Shaping a nanobody against a Pseudonocardia HEPN domain protein

The starting design is a 126-residue nanobody set against a mostly helical patch of a HEPN domain-containing protein from Pseudonocardia. Every structure and effect described here is computed, not measured.

Target, possibly one domain of the protein: MRAHEEKRDRERRETRERIEAGAKALRKLGSARQFADNYREAYMLFCVAAVFDTLAGHTERVPSVMVSDALRACQYLLEPLPGDRRREAGRPAGVRPLDQS

Starting binder: QVQLQESGGGLVQAGGSLRLSCAASGNISSDSIMGWYRQAPGKERELVASIVDDDNIYYADSVKGRFTISRDNAKNTVYLQMNSLKPEDTAVYYCAAYPDVGAPYRYYFPDLERYWGQGTQVTVSS

Predicted starting complex, target first:
């Protein structure tokens, strides 16, 4: 049935795109570390991003645990931490008005 | 090519405030890092603050709570609000940028050179 094939193709595309977004976030993070002169960390992050880009093109040809582990890393790269998400949803007025790292 | 133009420096008394601006022109995108370095006489240039987006901001420990970096992508401009200024903040402040920090070519070309402005003097008198 064409509808089942289209759903599977959409899910595969969405998974690939999510992992590619994680790779982009890793490159941004690596560049920020390099901007702060943390070159070793930067170069390692660039290499991990390359691993993610390669994986994104091969998700149907690798063990499913590799894909699920990459998607878990993407969750931490692309979304607020669970505590941050919960705190932001119930955040009291007057708490830190600007992002400060 | 990216060109960076700083403004907003000057002389201010301790406890005062200044707002630095850095306008970027050329091929720069929202996938860039912009930031501020400073160099005091006889010292090495040091990173003060940098920003990619609202969730990715850095401050040096010496300026946390006093300085705020922000970015207006529509104007390709980064700002440094400097409050509670101290004589130790006296330096030439340089804007710097890395364009295209999310691009796949980072794997092949990891040693990206920073673009630099010409600097703006900030002098804090006691």
């Amino acid at each position: 049935m064409r509808a089942h094939e289209e759903k599977r193709d959409r899910e595969r595309r969405e998974t690939r795109e999510r992992i590619e977004a994680g790779a982009k976030a890793l490159r941004k993070l690596g560049s920020a570390r390099q901007f702060a002169d943390n070159y070793r960390e930067a170069y390692m992050l660039f290499c991990v991003a390359a691993v993610f880009d390669t994986l994104a093109g091969h998700t149907e040809r690798v063990p499913s645990v590799m894909v699920s582990d990459a998607l878990r890393a993407c969750q931490y790269l692309l979304e607020p931490l669970p505590g941050d998400r919960r705190r932001e949803a119930g955040r009291p007025a007057g708490v830190r008005p600007l992002d400060q790292s | 090519q990216v060109q960076l133009q700083e403004s907003g420096g000057g002389l201010v008394q301790a406890g005062g405030s200044l707002r630095l601006s850095c306008a970027a022109s050329g091929n720069i995108s929202s996938d860039s890092i912009m930031g501020w370095y400073r160099q005091a006489p006889g010292k090495e240039r040091e990173l003060v603050a940098s920003i990619v987006d609202d969730d990715n901001i850095y401050y040096a420990d010496s300026v946390k709570g006093r300085f705020t970096i922000s970015r207006d992508n529509a104007k390709n401009t980064v700002y440094l609000q400097m409050n509670s200024l101290k004589p130790e903040d006296t330096a030439v402040y340089y804007c710097a940028a890395y364009p295209d920090v999310g691009a796949p070519y980072r794997y092949y070309f990891p040693d990206l050179e920073r673009y630099w402005g010409q600097g703006t003097q900030v002098t804090v008198s006691s």

Numbering runs sequentially along each chain, without an antibody scheme. Binder I33, Y37, L47, S50, A96, Y98 and R114 gather around target F35. Binder D31 forms salt bridges with target K24 and K28, and CDR3 reaches from target R27 across to Y43, F46, C47 and A50. All changes are to the binder, and each variant is compared with the baseline, the best design so far.

1. What does V101P + P104R + R114H do? V101 packs on target K28 and S31, P104 on target R27, and R114 grips target F35 and pairs with target D37. The variant is computed to be unfavorable, with no reliable placement. Proline may distort the loop, and mostly neutral histidine is a poor partner for aspartate.

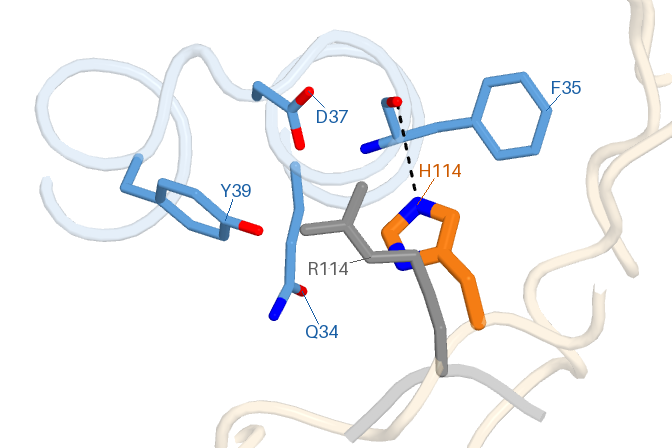
R114H near target Q34, F35, D37 and Y39, with the old side chain gray, the new one orange and target residues blue. Here and below, any dashes link polar atoms that lie close in one sampled model; the text counts only contacts that most of the models share.

2. How does Y59Q + Y98S + G102R fare? Y59 has no steady contact, Y98 lies against target Q34 and F35, and G102's backbone hydrogen-bonds to target R27. These changes are expected to hurt, and the binding mode becomes uncertain. Serine may be too small to cover target F35, while arginine could repel target R27.

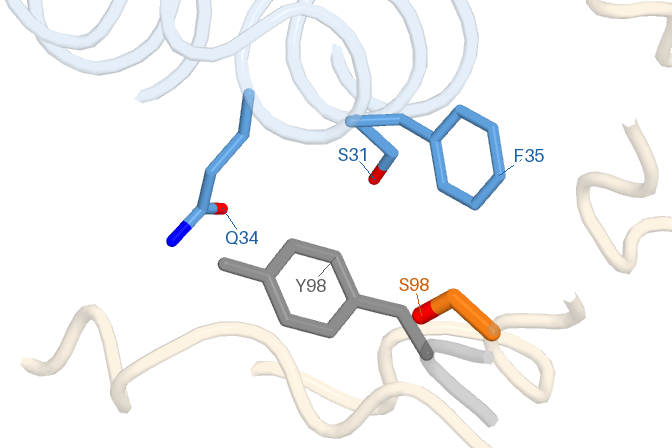
Y98S beside target S31, Q34 and F35.

3. What about M34R + P104W? M34 grazes target F35, and P104 rests on target R27. The pair is computed to be unfavorable and yields no dependable pose. Position 34 usually points into a nanobody's core, where a charge would be costly.

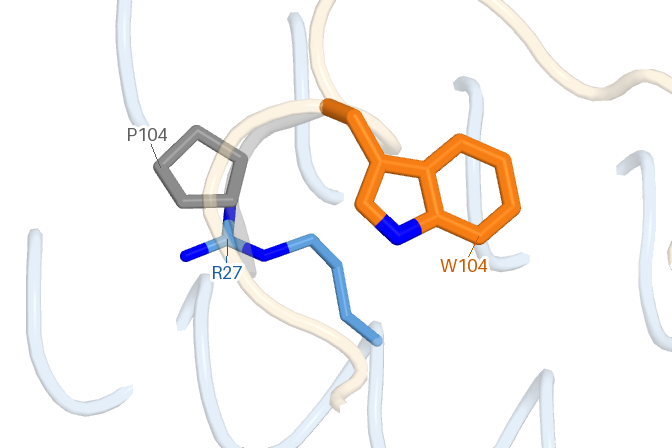
P104W near target R27, with the variant laid onto the earlier design's pose.

4. What follows from Y107L + P110F + R114H? Y107 packs on target C47 and A50, P110 on target Y43 and F46, and R114 holds target F35 and D37. This is expected to hurt. The pose shifts, L107 loses steady contact, and F110 only brushes target Q34 and Y43. H114 keeps target F35 but loses the salt bridge, so weaker packing and charge pairing may both contribute.

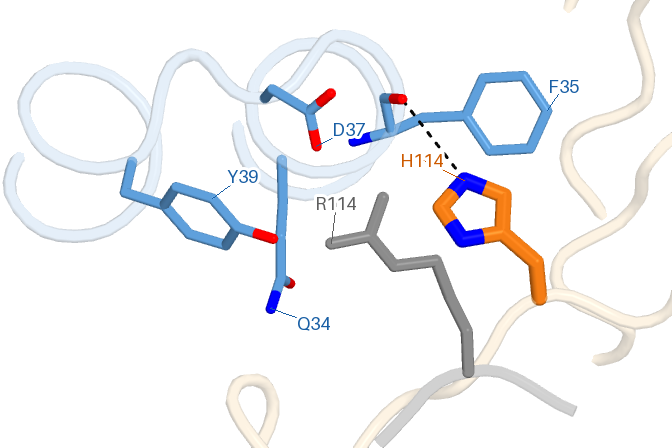
R114H beside target Q34, F35, D37 and Y39.

5. Where does I57H + V101H + A103L lead? I57 has no steady partner, V101 touches target K28 and S31, and A103's backbone bonds to target R27. The result is computed to be strongly unfavorable, with no trustworthy pose. Larger side chains may crowd a loop that runs close to the helix.

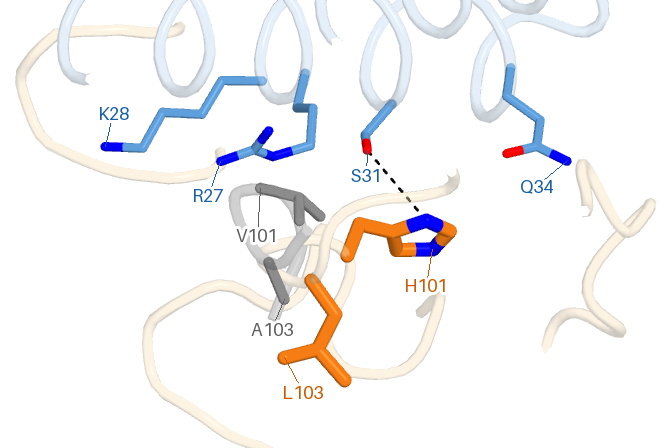
V101H and A103L near target R27, K28, S31 and Q34.

6. What happens with Y59F + A96D + Y107V? Y59 lacks a steady contact, A96 touches target F35, and Y107 covers target C47 and A50. The variant is expected to hurt badly, and its placement is unresolved. Burying aspartate against a phenyl ring is a plausible cause.

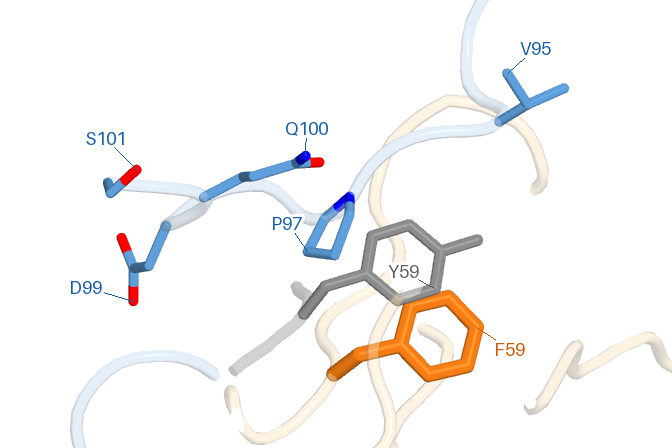
Y59F with target V95, P97, D99, Q100 and S101.

7. How does G35R + D55F + Y107W compare? G35 skims target F35, D55 has no steady contact, and Y107 lies on target C47 and A50. It is computed to be highly unfavorable, without a convincing pose. Glycine may leave room for target F35 that arginine would fill.

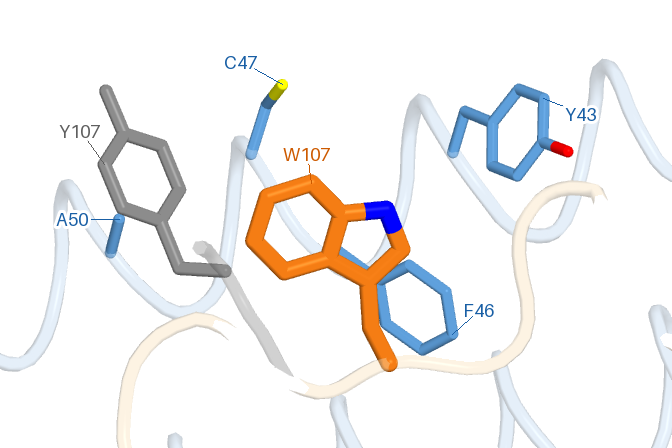
Y107W near target Y43, F46, C47 and A50, with the variant laid onto the earlier design's pose.

8. What does V52I + I57Y + R114K bring? V52 packs on target K28, I57 has no steady contact, and R114 engages target F35 and D37. The set is computed to be favorable and becomes the baseline. I52 and K114 keep those contacts, lysine preserving the positive charge, while Y57 finds no steady partner. In the shifted pose, binder Y37 trades packing on target F35 for a hydrogen bond to target D37. The gain cannot be assigned to one change.

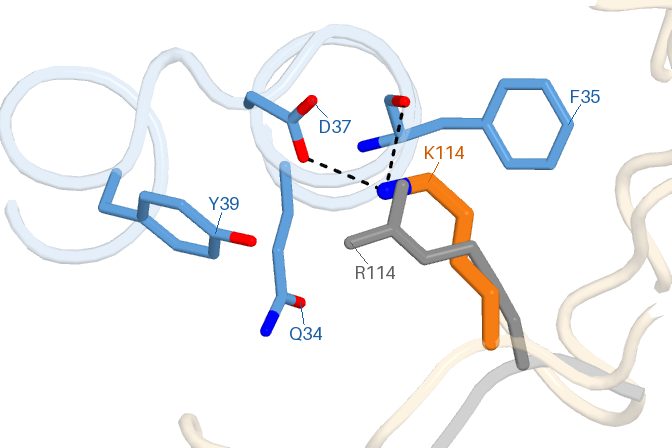
R114K beside target Q34, F35, D37 and Y39.

9. What comes of D31T + I33F + Y107S? D31 now only grazes target K24 and K28, I33 packs on target A32 and F35, and Y107 on target A50. A large unfavorable effect is computed, and no pose is reliable. Phenylalanine may overfill the space by target F35, while threonine gives up a charge near the lysines.

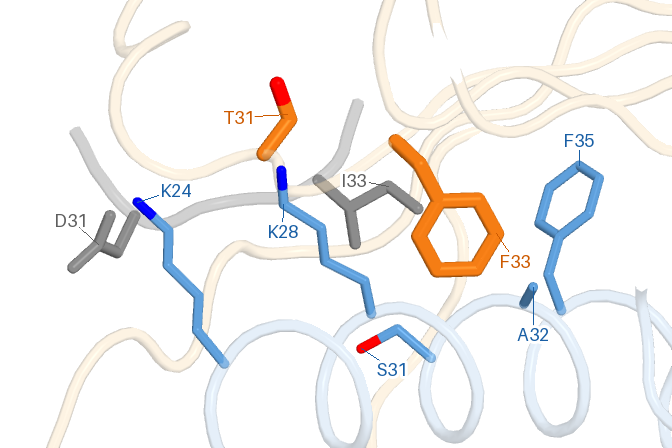
I33F and D31T near target K24, K28, S31, A32 and F35.

10. And A97D + Y98R? A97 lightly touches target F35, while Y98 packs on target Q34 and F35. The pair is expected to hurt greatly, leaving the placement in doubt. Charges probably suit this nonpolar region poorly.

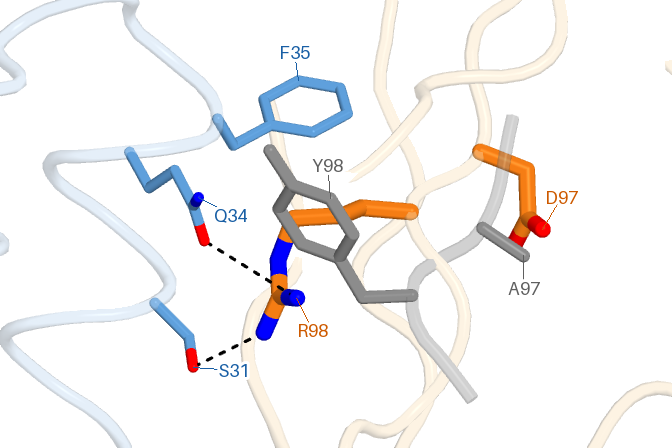
Y98R and A97D near target S31, Q34 and F35.

11. What is the effect of I33V + Y98L? I33 meets target A32 and F35, and Y98 meets target Q34 and F35. The pair is expected to help and is carried forward. The pose shifts: both new residues pack on target S31 and F35, and L98 retains target Q34. Binder Y37 regains its packing on target F35, though binder V101 and G102 lose backbone bonds. Smaller hydrophobic side chains may let the helix seat more snugly.

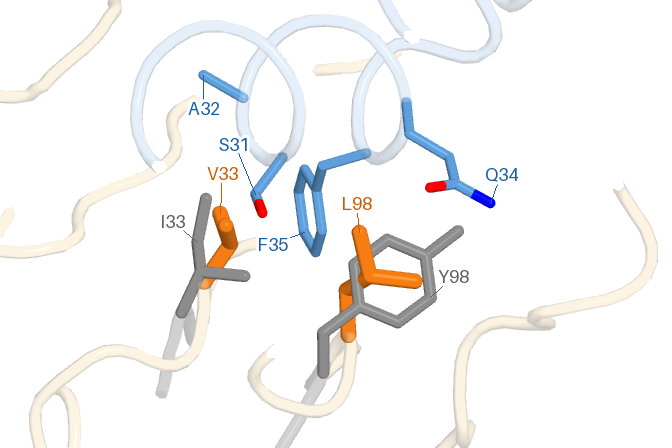
Y98L and I33V beside target S31, A32, Q34 and F35.

12. How does D53Y + K114Y turn out? Binder D53 now forms a salt bridge with target K28, and K114 forms one with target D37. The variant is computed to be very unfavorable, with no credible pose. Tyrosine can make neither charge pair, which likely explains the loss.

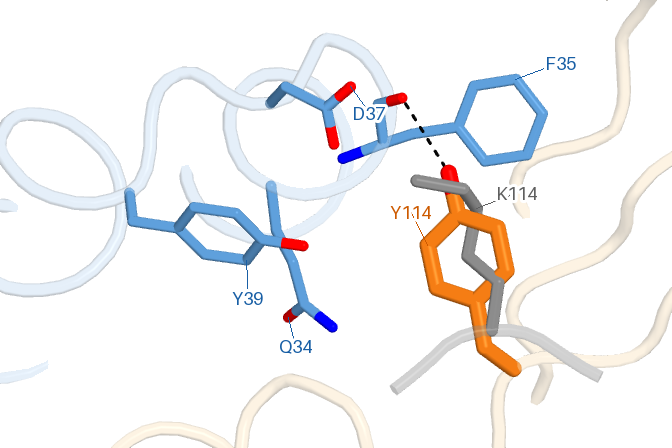
K114Y near target Q34, F35, D37 and Y39.

13. What if the pair is S50R + K114Y? S50 sits against target F35, and K114 holds target F35 and D37. This is expected to hurt severely, and the binder has no clear placement. Arginine may crowd target F35. K114Y is common to this variant and the previous one, making it suspect, though it is never tested alone.

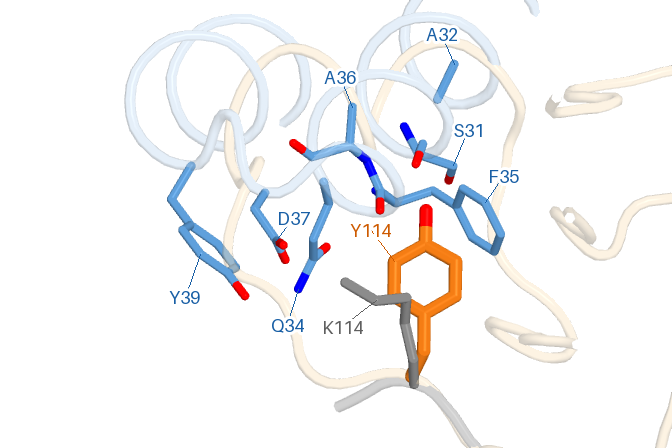
K114Y near target F35, A36 and D37, with the variant laid onto the earlier design's pose.

14. What results from Y59M + A97W + P110M? Y59 has no steady contact, A97 grazes target F35, and P110 now only brushes target Y43. The combination is computed to be favorable and becomes the baseline. M110 packs on target Y43, and binder F109 gains a backbone bond to target Q34, while M59 and W97 add no contacts. Flexible methionine may reach the ring better than proline.

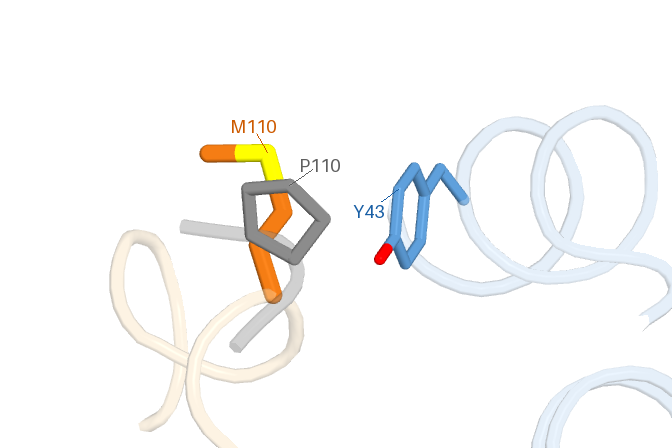
P110M beside target Y43.

15. How does M34V + S50D + Y105R perform? M34 skims target F35, S50 packs on it, and Y105 lies on target A50. These changes are expected to hurt. V34 and D50 keep the old contacts, but R105 has no steady partner. Lost aromatic packing and a charge beside target F35 are both plausible reasons.

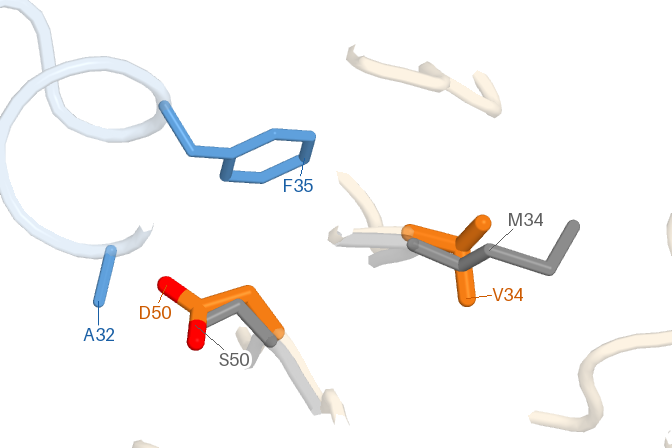
S50D and M34V near target A32 and F35.

16. What does M59Y + W97L + P104M do? M59 and P104 have no steady contacts in this baseline, and W97 grazes target F35. The variant is expected to help and is kept. The new side chains add no contacts, so the benefit has no direct explanation. It may be indirect: binder N56 now packs on target K28, binder L98 on target S31, and G102 recovers its bond to target R27.

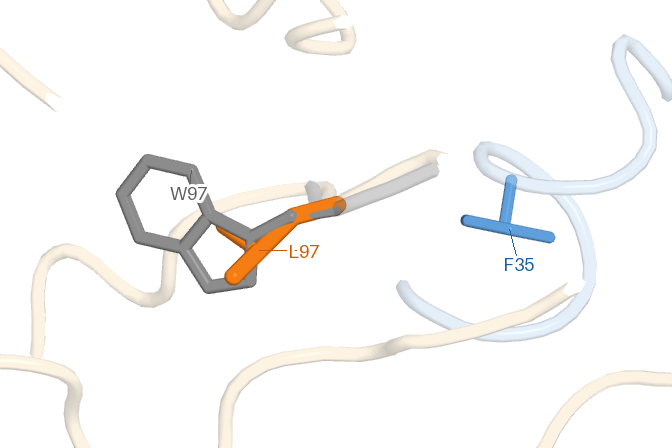
W97L near target F35.

17. What about I52P + Y59N + G102I? I52 packs on target K28, Y59 has no steady contact, and G102's backbone bonds to target R27. The set is computed to be unfavorable. P52 moves to target A32 and L98, I102 loses the backbone bond, and N59 finds no partner. Binder D31 also loses its salt bridge to target K24. Both replacements in place of I52 and G102 restrict the backbone, perhaps drawing the loops away from this helix.

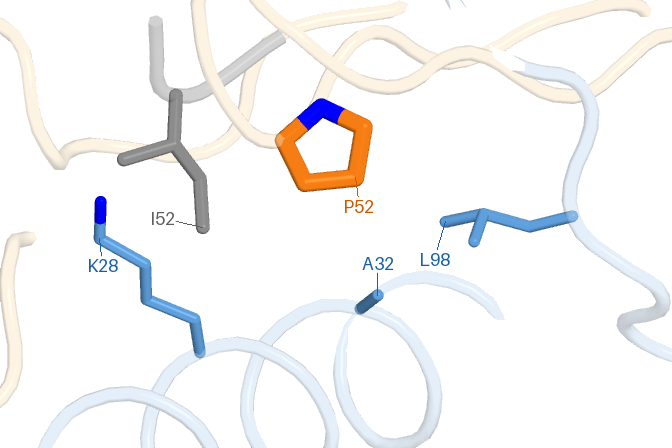
I52P near target K28, A32 and L98.

The best design is variant 16, computed to be far more favorable than the start, with a confidently predicted interface. It carries I33V + V52I + I57Y + A97L + Y98L + P104M + P110M + R114K.

Final binder: QVQLQESGGGLVQAGGSLRLSCAASGNISSDSVMGWYRQAPGKERELVASIIDDDNYYYADSVKGRFTISRDNAKNTVYLQMNSLKPEDTAVYYCALLPDVGAMYRYYFMDLEKYWGQGTQVTVSS

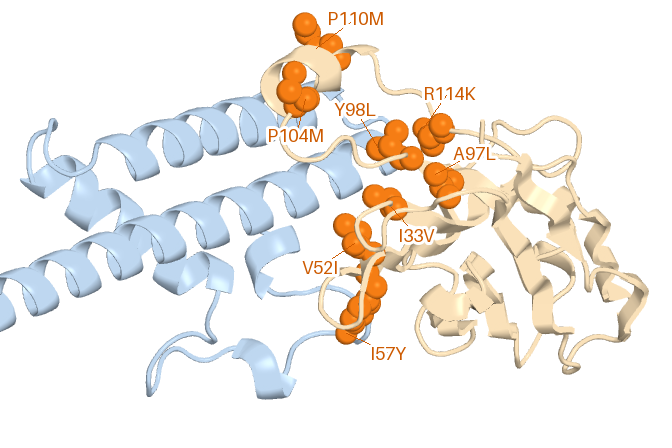
The final complex, with the target pale blue, the binder pale orange and side chains that differ from the start as orange spheres.

The predictions favor an uncharged, mostly hydrophobic pocket around target F35, lined by binder V33, Y37, L47, S50, A96 and L98. Complementary charges flank it: lysine at binder 114 for target D37, and aspartates at binder 31 and 53 for target K24 and K28. In CDR3, they favor glycine at 102 by target R27, and aromatic or flexible nonpolar groups, binder Y105, F109 and M110, over target Y43, F46, C47 and A50. Binder Y105 and R106 add hydrogen bonds to target D53 and T54, respectively.

Because changes come in groups, the cautions are inferences. The predictions argue against new charges in the pocket, extra bulk at binder 33 or 35, replacing binder G102, and giving up the positive charge that faces target D37.